# Substitutions in a minibinder against a NifU-like protein

The target is the NIF system FeS cluster assembly NifU N-terminal domain-containing protein from a Planctomycetota bacterium, possibly just one domain of it.

Target sequence: MPTATEPILTRAAEARLRAPRTRGAFRPIDAARRQLGLLQVADGEGQAAIAWLVDLPTGRIEDARFLAFGSRWSHPLADAFTQLAKGQLVAEACAIRPATVEAMLRDTPATAACEEGELAFIPDLQRRALAVLPLIKLLPKPAEKLVYQRKRKQDWTAADEKWLPLSLLKKIATADAAVKRVLADKAPAASHRIEGLHDDFRVVVIVSGVSASERETLGLFVTSALKAIHPDLTAELS

Starting 70-residue minibinder: MFEYEAESFLRDLVSSYPEYSEIYGIDIEDIENDKDLIIVLSHLYKKLKEEGDPEFAEILKEFLLKLKSR

The site has two sides. Binder helices 1 and 4 cover the target's L67 and F69, with its R23, R27 and R72 nearby. Helices 2 and 3 and their connecting loop meet the target's R150, S167–K170 and G196–D199.

Every structure and binding outcome here comes from prediction, and none from measurement. Each mutant is built on the current lead and compared with it.

## S16I and F63Y

Would you expect S16I with F63Y to destabilise the complex?

Prediction: No, it is likely much more stable.

In helix 1, serine 16 only grazes the target's A25. Isoleucine packs against the target's A25, R27 and L67, and its backbone hydrogen-bonds to R27. In helix 4, Y63 rests on the target's F69 as phenylalanine did. The added nonpolar packing at 16 is the likelier cause, though neither substitution is tried alone. This mutant becomes the lead.

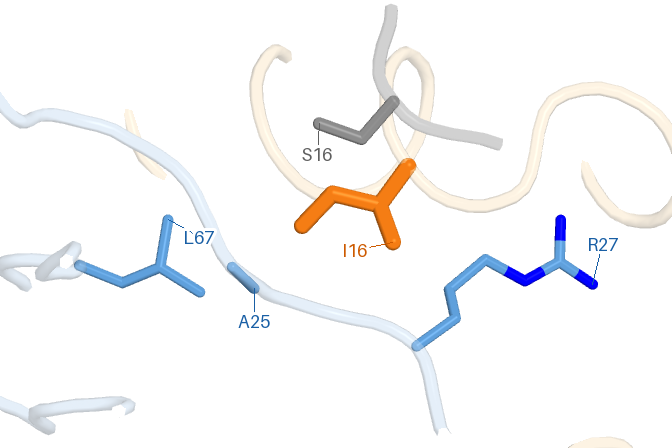
S16I beside the target's A25, R27 and L67, with the old side chain gray, the new one orange and target residues blue. Each close-up shows one of several predicted models, with close polar atoms joined by dashes; the discussion ignores those that don't recur across predictions.

## G25Q and E32K

Do G25Q and E32K reduce affinity for the target?

Prediction: No, they raise it.

Loop residue 25 keeps its backbone hydrogen bond to the target's L168, and glutamine adds a side chain that lies against the target's R150. Position 32 has no lasting contact either way. Elsewhere, binder Y24 gains a hydrogen bond to the target's H198, while I23 loses its bond to R150. Both substitutions carry forward.

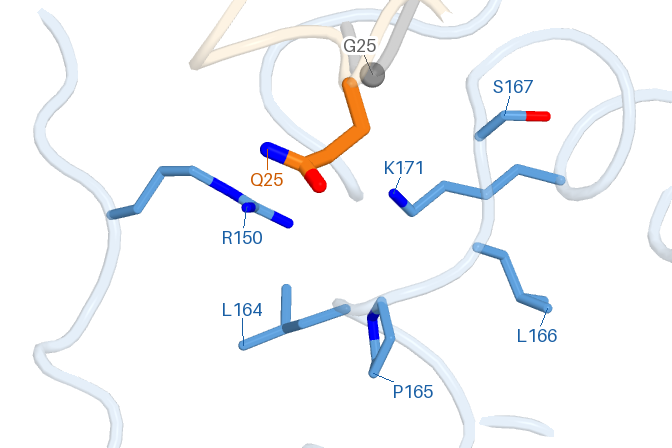
G25Q with the target's R150, L164–S167 and K171.

## H43M and K66P

Verdict on H43M with K66P?

Prediction: Strongly detrimental.

The binder docks differently. In helix 3, methionine keeps histidine's packing on the target's L168 and G196–H198 but cannot supply its hydrogen bond to the L197 backbone. Proline gives up K66's bonds to the target's G46 and F69 backbones and may distort helix 4. Either could be responsible.

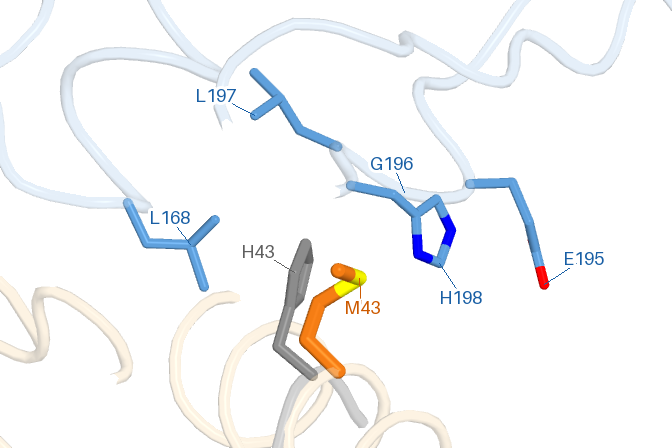
H43M by the target's L168 and E195–H198, with the old binder overlaid on the new pose.

## F9R, E19P, Y24F and I31V

What happens to binding with F9R, E19P, Y24F and I31V?

Prediction: It gets much weaker.

No reliable binding mode emerges, so only the old contacts offer clues. F9R puts a charge where a ring covered the target's L67 and F69. E19P removes the acid paired with the target's R27, and Y24F removes the hydroxyl that probably bonded to its H198. I31V trims a residue only brushing the target's L169.

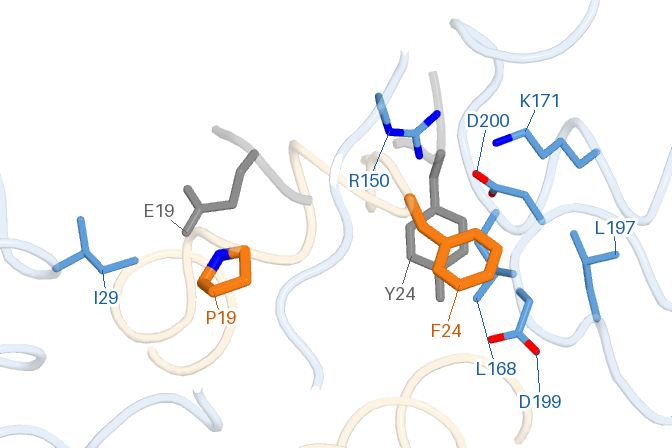
Y24F and E19P, with target residues including R150, L168 and D199.

## E55T and I59S

Do E55T and I59S leave the binder better or worse off than the current lead?

Prediction: Far worse.

This mutant has no dependable pose. Both positions are in helix 4, where E55 only skims the target's L38 and Q40, but I59 packs on its Q40, A42 and A49. A small, polar serine probably leaves that strand surface poorly covered.

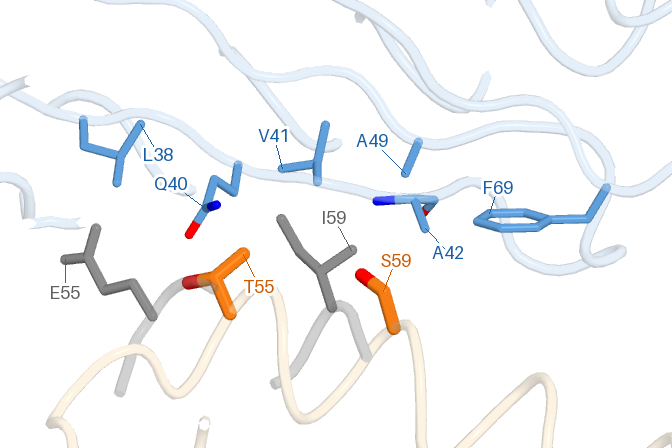
I59S and E55T near the target's L38, Q40, A42 and A49.

## I16E and D53Y

Should we expect I16E with D53Y to destabilise the complex?

Prediction: Yes, severely.

Glutamate loses isoleucine's hold on the target's A25, R27 and L67, suggesting that this spot prefers nonpolar bulk despite the arginine. Loop residue 53 trades the target's P28 for L139–K141. The pose shifts, and binder D12 loses its salt bridge to the target's R23.

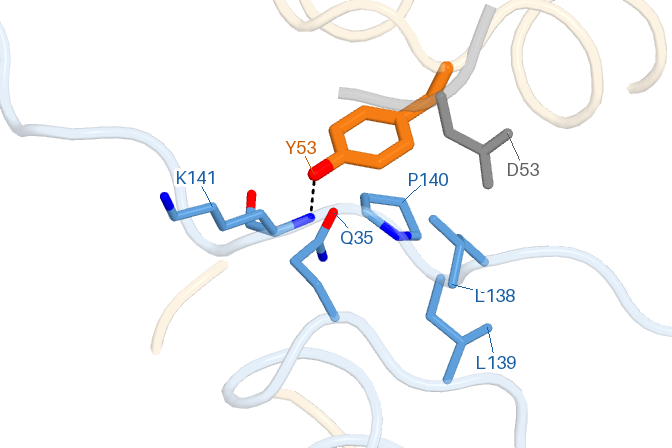
D53Y near the target's L138–K141, with the old binder overlaid on the new pose.

## S8V, Y24L, D30E and E51G

Does combining S8V, Y24L, D30E and E51G lower affinity?

Prediction: No, affinity rises.

V8 packs on the target's R23 where serine hydrogen-bonded. The longer E30 keeps its bonds to the target's S167 and K170, and packs on K170 instead of L169. G51 removes an acid close to the target's D199, plausibly easing repulsion.

L24 gives up tyrosine's hydrogen bonds and hardly reaches the target's L168, but neighbouring Q25 gains bonds to the target's R150 and L164 backbone. The credit cannot be divided, and all four enter the lead.

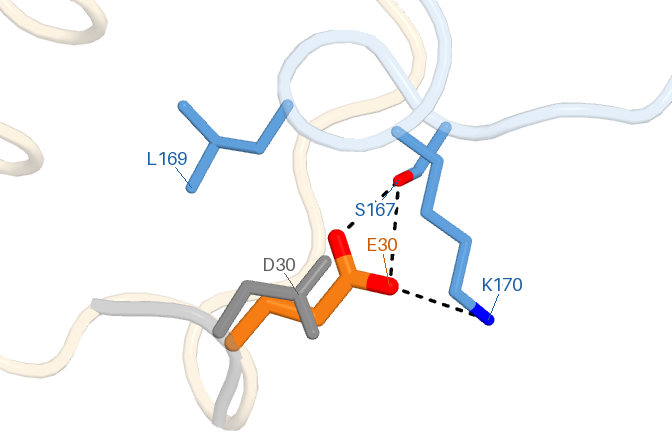
D30E beside the target's S167, L169 and K170.

## P18S and K35R

What is the verdict on P18S with K35R?

Prediction: Neutral.

Position 18, in helix 2, stays clear of the target. In helix 3, R35 just brushes the target's I194, where lysine had no stable contact. Both seem peripheral, and the lead is unchanged.

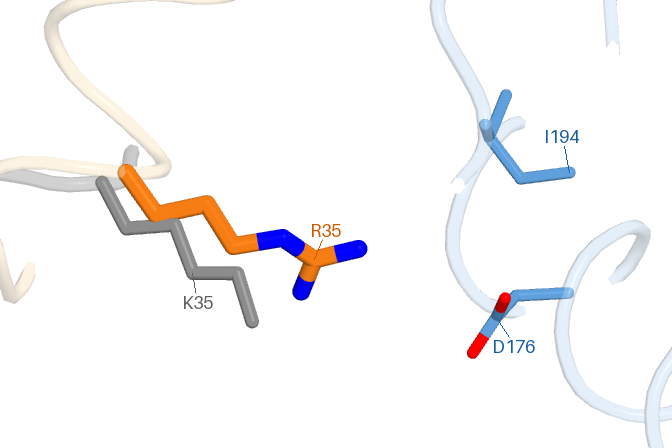
K35R with the target's D176 and I194.

## E5D and H43Y

What happens to binding if we go with E5D and H43Y?

Prediction: It weakens greatly.

The shorter D5 loses the salt bridge to the target's R72 and lies against its F69 instead. Y43 keeps histidine's contacts, including the bond to the target's L197 backbone, and also reaches I172. The lost bridge or the larger ring may matter, but the contacts do not readily explain so large a drop.

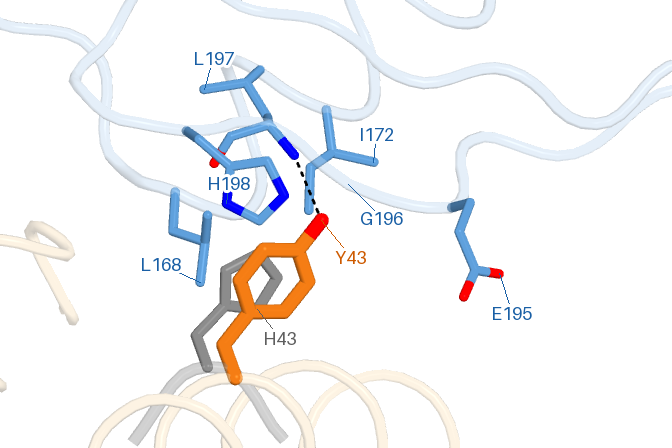
H43Y among the target's L168, I172 and E195–H198.

## E19P and F56Y

Is binding better or worse with E19P and F56Y?

Prediction: Much worse.

Proline removes the salt bridge to the target's R27 and may strain the start of helix 2. With an added hydroxyl, residue 56 moves from the target's L67 to A25. Binder F9 also leaves L67, and I16 leaves R27, so the disruption seems to spread.

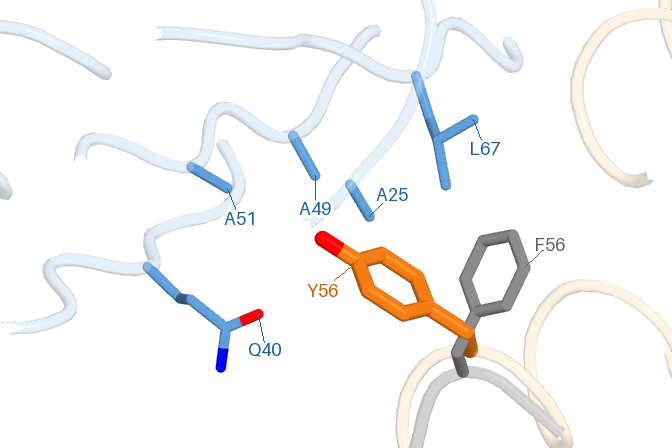
F56Y near the target's A25, A49 and L67, with the old binder overlaid on the new pose.

## E5F and Q25N

Would you expect E5F with Q25N to destabilise the complex?

Prediction: No, stability likely stays about the same.

F5 exchanges the salt bridge to the target's R72 for packing on L17, S71, R72 and H75, which may compensate. N25 loses the bond to the target's K171, but its amide still bonds to R150 and the L164–L166 backbone. The lead stays.

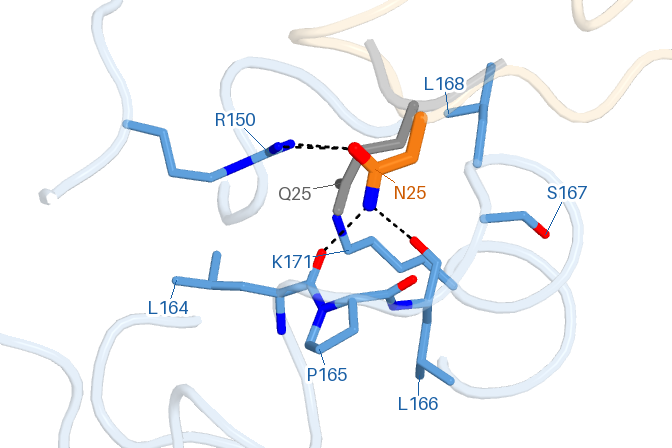
Q25N with the target's R150, L164–L168 and K171.

## F9V and Y63V

Do F9V and Y63V reduce affinity?

Prediction: Yes, they reduce it.

Both valines still touch the target's F69, but V9 no longer reaches its L67. Binder E5 and K66 also lose their bonds to the target's R72 and G46, respectively. Valine probably covers this hydrophobic patch less well than a ring, and it is a poor helix former.

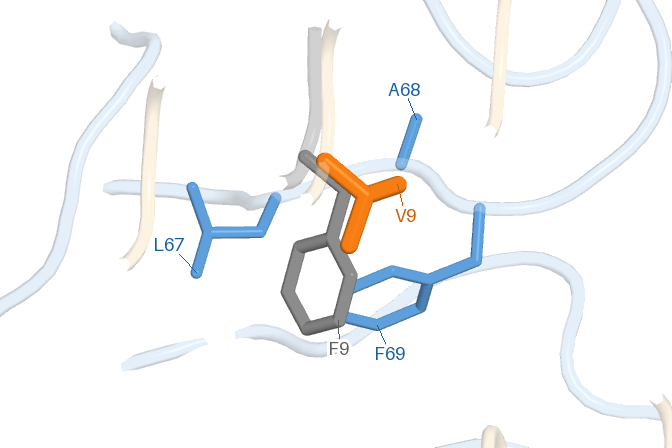
F9V beside the target's L67, A68 and F69.

## I23V and I39L

Verdict on I23V with I39L?

Prediction: Neutral.

V23 keeps its backbone bond to the target's R150 but stops packing on Y148 and R150. In helix 3, L39 stays on the target's L169 and adds I172. These conservative swaps may be harmless or may offset each other. Neither is kept.

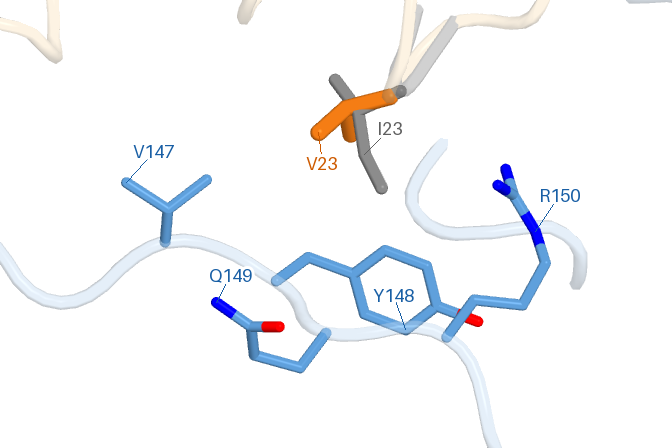
I23V alongside the target's V147–R150.

## L24W and E50Y

What do L24W and E50Y do to binding?

Prediction: They make it far weaker.

Tryptophan, like leucine, scarcely meets the target's L168, and Y50 loses glutamate's faint contact with the target's K145. Binder H43 also slips off the target's G196. These small contact changes leave the size of the loss unexplained.

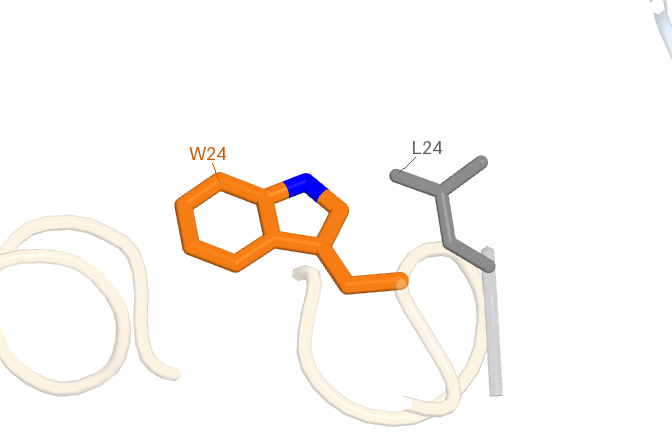
L24W, with no target residue close enough to draw.

## I23Y, D34P, D36N and E55G

Do I23Y, D34P, D36N and E55G leave binding better or worse?

Prediction: Far worse.

Y23 loses isoleucine's packing on the target's Y148 and R150, along with the backbone bond to R150. N36 still rests on the target's L169, P34 makes no lasting contact, and G55 only grazes the target's Q40. Binder E5 and F9 also leave the target's R72 and L67. Tyrosine may fit badly, or proline and glycine may unsettle their helices.

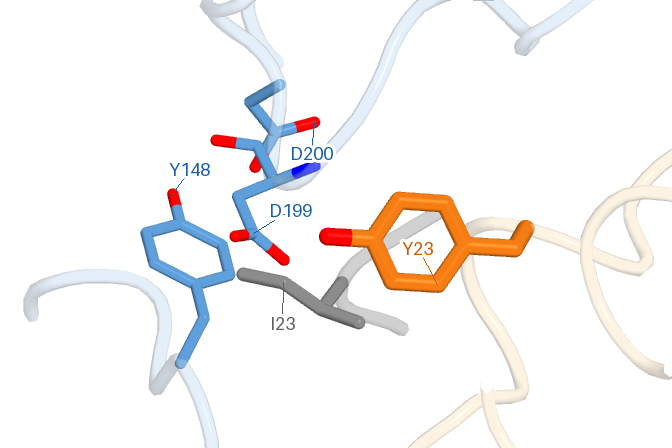
I23Y near the target's Y148, D199 and D200, with the old binder overlaid on the new pose.

## What this target wants

The best design carries S8V, S16I, Y24L, G25Q, D30E, E32K, E51G and F63Y. It is predicted to bind far better than the start, with a confidently modelled interface.

Final sequence: MFEYEAEVFLRDLVSIYPEYSEILQIDIEEIKNDKDLIIVLSHLYKKLKEGGDPEFAEILKEYLLKLKSR

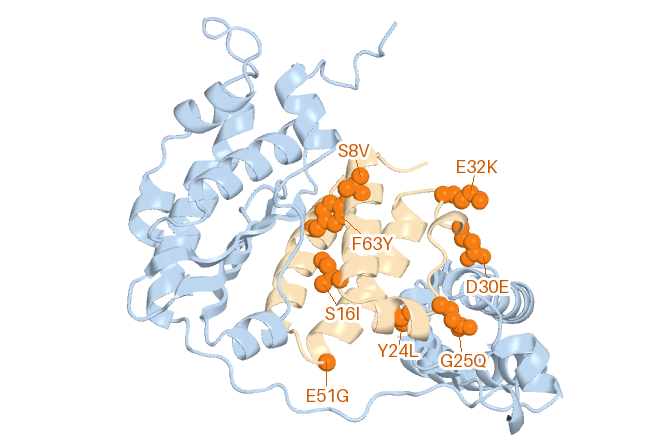
The whole final complex, with the target pale blue, the binder pale orange and the changed side chains as orange spheres.

Substitutions always came in groups, so preferences at single positions are inferences. The predictions favor nonpolar cover over the target's A25, A42, A49, L67 and F69: isoleucine at binder positions 16 and 59, and aromatic rings at 9, 56 and 63. On the other side, they favor aliphatic residues at 23, 39 and 40, near the target's R150 and L169.

Around this packing, they favor an amide at binder position 25 for the target's R150 and L164–L166 backbone, and histidine at 43 for its L197 backbone. Binder acids at 12, 19 and 30 pair with the target's R23, R27 and K170, while K47 pairs with its D199. Position 5 appears to accept glutamate or phenylalanine.

The predictions argue against charged or small residues on the hydrophobic patch, proline at 19 or 66, tyrosine at 23 and tryptophan at 24, and possibly against an acid at 51, beside the target's D199.